Target, a bacterial response regulator: MATKLLLVEDDDDVREVLTLALHLDSEIHLTTYNSGEAALSDIKKRRLAFDIALLDYRLPGMTGIELHKELRRLPACSNLATVIITASLGKEYVALFQAENIAGLIPKPFDVLSVASELRALTQTRRPKEASIKWLTSKMRTSS

Starting antibody Fv, with heavy (HC) and light (LC) chains each numbered sequentially: VH: EVQLLESGGGLVQPGGSLRLSCAASGFTFEDHDMNWVRQAPGKGLEWVSSIKDDSETIYYADSVKGRFTISRDNSKNTLYLQMNSLRAEDTAVYYCAGSDRVIQVFVWGQGTTVTVSS VL: DIQMTQSPSSLSASVGDRVTITCRSSQRIYLFLNWYQQKPGKAPKLLIFVVIKLQSGVPSRFRGSGSETDFTLTISGLQPEDSATYYCQQFRRQPLTFGGGTKVEIK

All structures and binding effects here came from computation, and none was measured.

## HC Val102Pro and LC Arg93Tyr

This mutant's predicted engagement with the target faded sharply. In the parent sequence, HC Val102 in CDR-H3 rested against target His23, and LC Arg93 in CDR-L3 formed a salt bridge with target Glu16. The mutant could not be placed reliably. Proline restricts the backbone and tyrosine has no positive charge, so either swap could have been responsible.

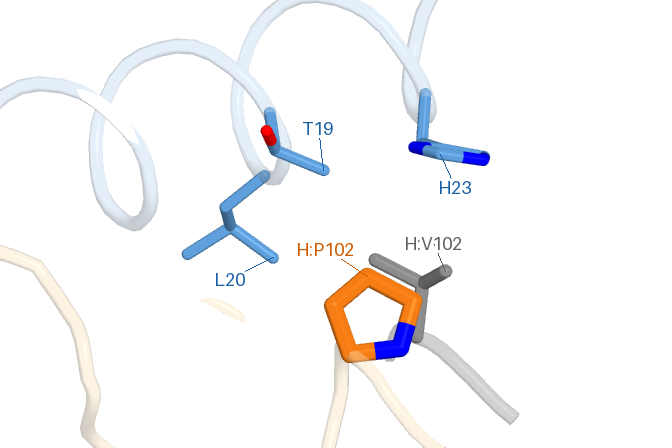
HC Val102Pro near target Thr19, Leu20 and His23, with the old side chain gray, the new one orange and target residues blue. Dashes in these pictures mark polar contacts in a single prediction; the discussion ignores those that don't recur across predictions.

## LC Tyr30Ser and LC Arg92Met

These swaps were likely a major setback. LC Tyr30 in CDR-L1 had hydrogen-bonded to target Asp13 and lain against both it and Val17, while LC Arg92 paired with target Asp13 and Glu16. No dependable binding geometry emerged, plausibly because serine covers little surface and methionine cannot form salt bridges.

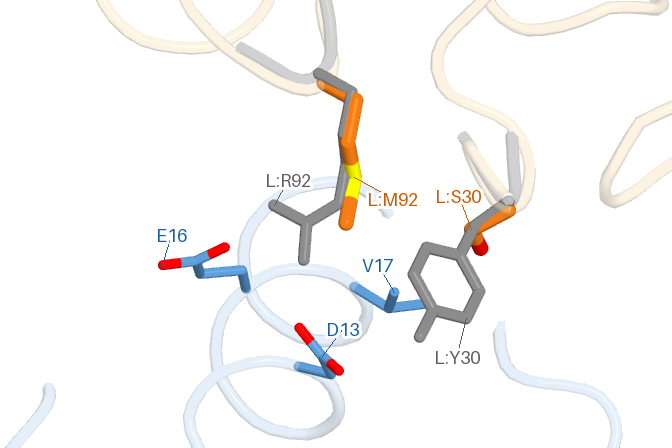
LC Tyr30Ser and LC Arg92Met overlaid on the parent's pose, by target Asp13, Glu16 and Val17.

## HC Asp31Ser and LC Tyr30Leu

With these swaps, predicted affinity rose, and the mutant became the parent sequence. LC Leu30 gave up the hydrogen bond but still touched target Asp13 and Val17. The binder shifted, and LC Arg28 gained a salt bridge to Asp13, perhaps compensating for lost contacts with target Leu113, Leu24 and (from LC Phe32) Val17. HC position 31 had no stable contact either way, though its share of the gain was not isolated.

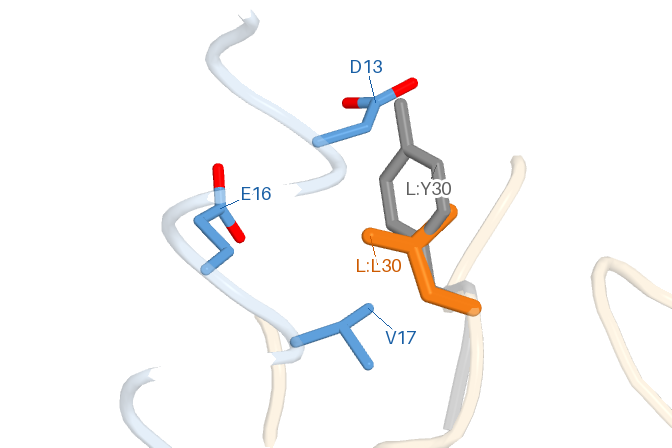
LC Tyr30Leu by target Asp13, Glu16 and Val17, with the old binder overlaid on the new pose.

## LC Ser56Thr and LC Arg92Asn

The computed consequence for complex formation was a large loss. LC Ser56 in CDR-L2 had made no lasting contact, whereas LC Arg92 had bridged target Asp13 and Glu16. The mutant's placement was uncertain, and I suspected the asparagine, which is short and neutral.

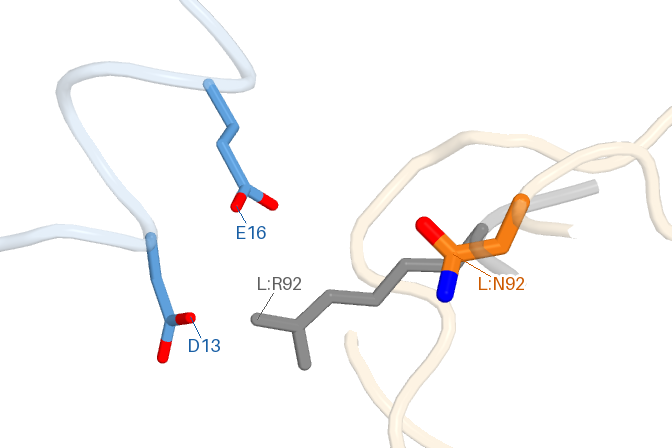
LC Arg92Asn beside target Asp13 and Glu16.

## HC Glu56Ser and LC Ile52Ser

Engagement likely remained steady, so the parent sequence was kept. HC position 56 in CDR-H2 made no stable contact before or after. LC Ile52 in CDR-L2 had leaned on target Leu113, which serine only grazed in a shifted pose. That hydrophobic contact appeared dispensable.

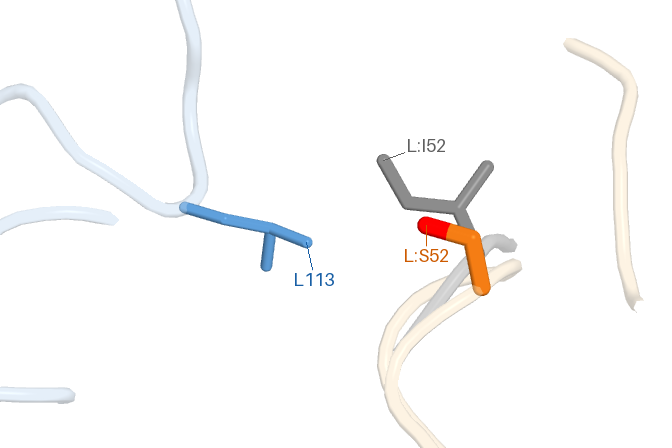
LC Ile52Ser next to target Leu113.

## LC Phe32Tyr and LC Arg93Lys

This pair was likely a setback. LC Tyr32 kept phenylalanine's contacts with target Glu16 and Leu20 and added a hydrogen bond to Glu16, which LC Leu30 now touched too. However, LC Lys93 lost arginine's salt bridge to Glu16, and HC Ile103 came off target Leu20. The new hydrogen bond apparently did not cover those losses.

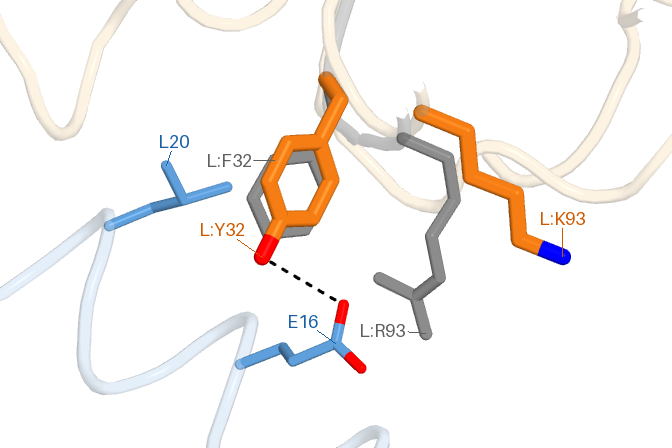
LC Phe32Tyr and LC Arg93Lys with target Glu16 and Leu20.

## HC Ile103Glu and LC Val50Ala

Modelled affinity fell steeply with these swaps. HC Ile103 had sat against target Leu20, His23 and Leu24, and LC Val50 against Leu20. No trustworthy complex was predicted. A carboxylate beside those leucines would probably be costly to bury, and alanine may also have left a gap.

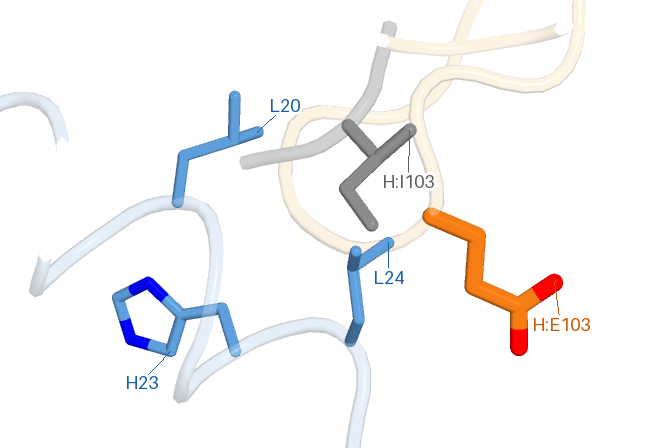
HC Ile103Glu by target Leu20, His23 and Leu24.

## HC Ser99Thr and LC Arg92Lys

For complex formation, the prediction was a loss. LC Lys92 kept the salt bridge to target Glu16 but not the one to Asp13. LC Arg93 also lost its bridge to Glu16, and HC Asp100 its packing against target His23. HC position 99 had no persistent contact either way. Charge alone seemed insufficient at LC position 92, where arginine's broad guanidinium group could span both carboxylates.

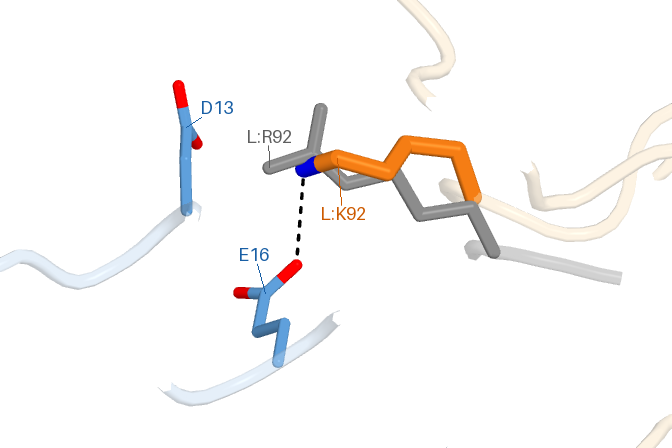
LC Arg92Lys beside target Asp13 and Glu16.

## HC Val102Leu and LC Leu30Asp

The mutant's engagement likely weakened drastically. HC Val102 had touched target His23, and LC Leu30 target Asp13 and Val17, but the mutant had no convincing docked position. LC Asp30 would put a negative charge beside Asp13, suggesting repulsion, although the larger HC Leu102 might also have fitted poorly.

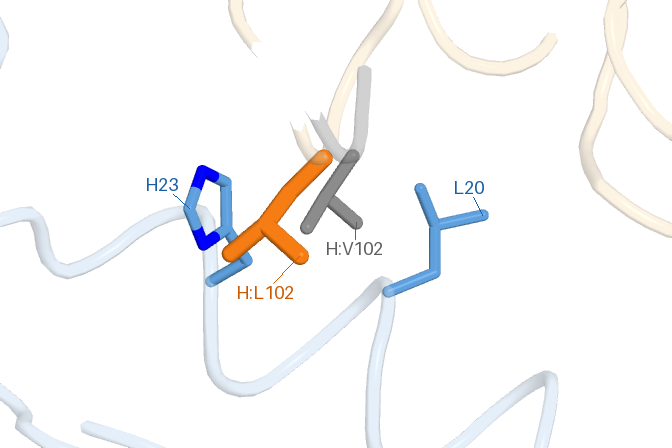
HC Val102Leu overlaid on the parent's pose, near target Leu20 and His23.

## LC Leu31Phe and LC Phe49Ile

These swaps were likely a wash, and neither was kept. LC Phe31 retained leucine's contact with target Val112 and added Val17. In the framework, LC Ile49 lost phenylalanine's marginal contact with target Leu24. The binder moved and HC Ile103 left target Leu20, so gains and losses may have cancelled.

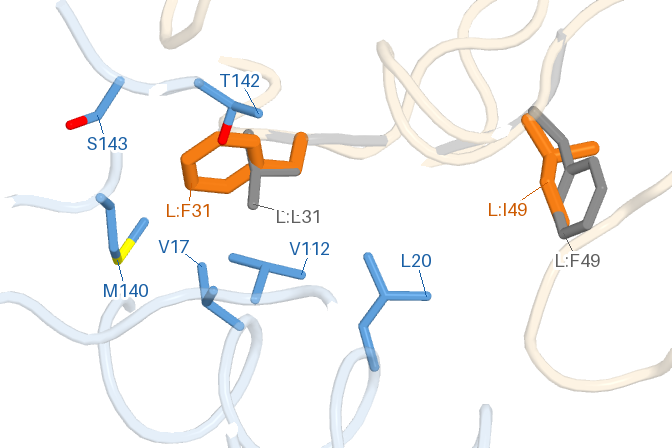
LC Leu31Phe and LC Phe49Ile with target Val17, Leu20 and Val112, the old binder overlaid on the new pose.

## HC Gln104Ile and LC Leu31Val

Computed affinity rose with this pair, which was carried into the parent sequence. LC Val31 traded target Val112 for Val17, and HC Ile104 brushed target Leu24, where glutamine had made no stable contact.

The pose shifted as well. HC Asp100 let go of target His23 and HC Ile103 left Leu20, while HC Arg101 settled against His23 and hydrogen-bonded to the target backbone at His23 and Asp25. This new anchor may explain the gain, but neither swap could be credited alone.

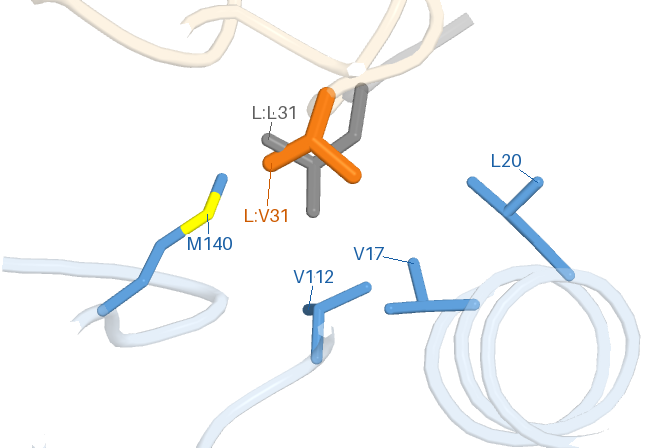
LC Leu31Val among target Val17, Leu20 and Val112.

## LC Ile52Leu and LC Phe91Leu

The predicted effect on complex formation was a heavy loss. LC Leu52 only skimmed target Leu113, and LC Leu91 in CDR-L3 lost phenylalanine's contact with target Leu20. In the altered pose, HC Arg101 lost its packing against target His23 and a hydrogen bond to the target's Ile28 backbone. Since serine had been tolerated at LC position 52 in an earlier parent, the missing aromatic ring seemed the likelier cause.

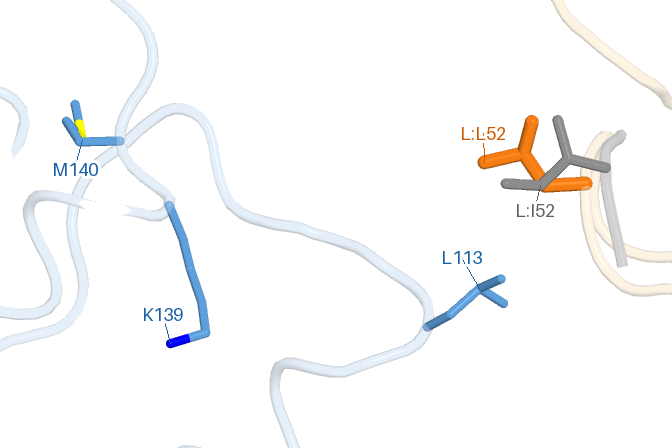
LC Ile52Leu near target Leu113, Lys139 and Met140.

## HC Arg101Tyr and LC Leu30Ile

Here the modelled engagement dropped a long way. HC Tyr101 still lay against target His23 but lost arginine's hydrogen bonds to the backbone of target His23, Asp25 and Ile28. The binder shifted, and HC Val102 came off His23. LC Ile30 kept leucine's contacts with target Asp13 and Val17, pointing to HC position 101 as the probable cause: one hydroxyl cannot replace a guanidinium group's several donors.

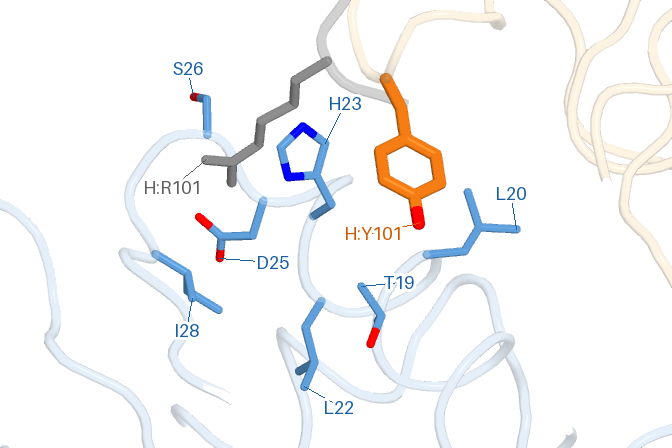
HC Arg101Tyr with target His23, Asp25, Ser26 and Ile28.

## LC Leu30Tyr and LC Arg92Tyr

This combination was likely a severe setback. LC Leu30 had covered target Asp13 and Val17, and LC Arg92 had paired with Asp13 and Glu16. The mutant could not be docked with any certainty. Tyrosine at LC position 30 had been workable in the starting design, so losing the arginine looked more damaging, though two new rings might also have crowded each other.

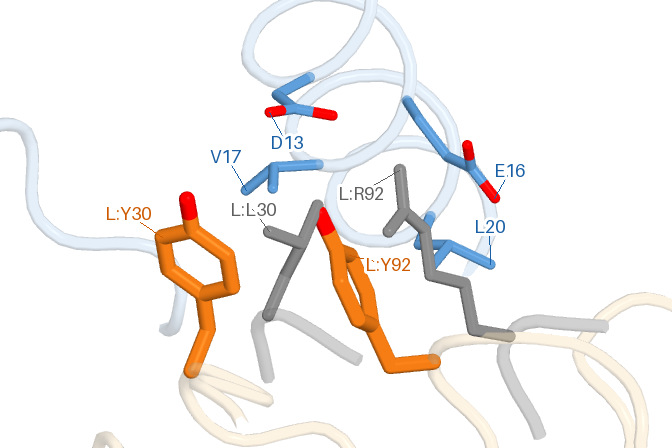
LC Leu30Tyr and LC Arg92Tyr by target Asp13, Glu16, Val17 and Leu20.

## HC Ile103Gly and HC Phe106Arg

With these CDR-H3 swaps, expected affinity rose, and both were kept. HC Ile103 had by then lost its stable contacts, and neither position held one before or after the swaps, so contacts did not explain the gain. Glycine may have let the loop settle differently, but that was only a guess.

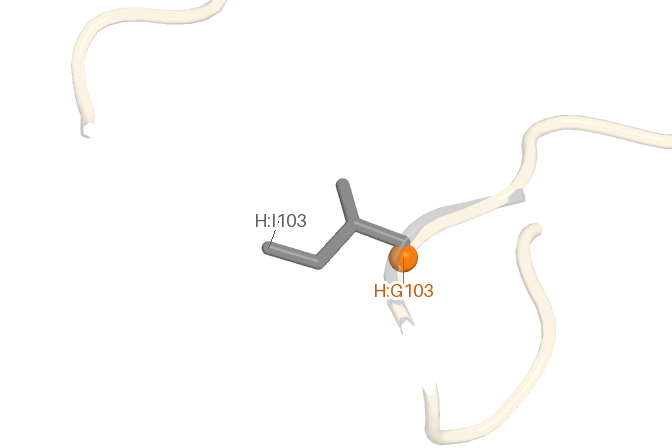
HC Ile103Gly, with no target residue close enough to be drawn.

## What the predictions favored

That last mutant was the best overall, predicted to bind far better than the start and with a confidently modelled interface. It carried HC Asp31Ser, Ile103Gly, Gln104Ile and Phe106Arg, plus LC Tyr30Leu and Leu31Val.

Final sequence: VH: EVQLLESGGGLVQPGGSLRLSCAASGFTFESHDMNWVRQAPGKGLEWVSSIKDDSETIYYADSVKGRFTISRDNSKNTLYLQMNSLRAEDTAVYYCAGSDRVGIVRVWGQGTTVTVSS VL: DIQMTQSPSSLSASVGDRVTITCRSSQRILVFLNWYQQKPGKAPKLLIFVVIKLQSGVPSRFRGSGSETDFTLTISGLQPEDSATYYCQQFRRQPLTFGGGTKVEIK

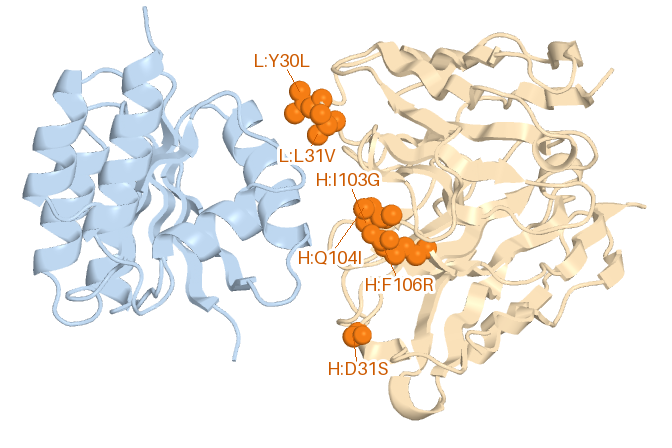
The whole final complex, with the target pale blue, the binder pale orange and side chains that differ from the start as orange spheres.

At the target's helical Asp13 and Glu16, the predictions favored arginines: LC Arg28 for Asp13, LC Arg93 for Glu16 and LC Arg92 for both. Every mutant that replaced LC Arg92 or Arg93 fared worse, even with lysine, though each carried a second swap.

The neighboring hydrophobic surface suited nonpolar side chains. LC Leu30 and Val31 covered target Val17, while LC Phe32, Val50 and Phe91 gathered around target Leu20. HC Val102 lay across target Leu20, His23 and Leu24. Beyond it, the target backbone at His23 and Ile28 called for hydrogen-bond donors, supplied by HC Arg101. The contacts of LC Ile52 and Lys53 with target Leu113 looked secondary.

The changes to avoid, judging from these paired swaps, were acidic residues facing target Asp13 or the Leu20 and Leu24 patch, loss of the ring at LC Phe91, and replacement of HC Val102 or the anchoring arginines.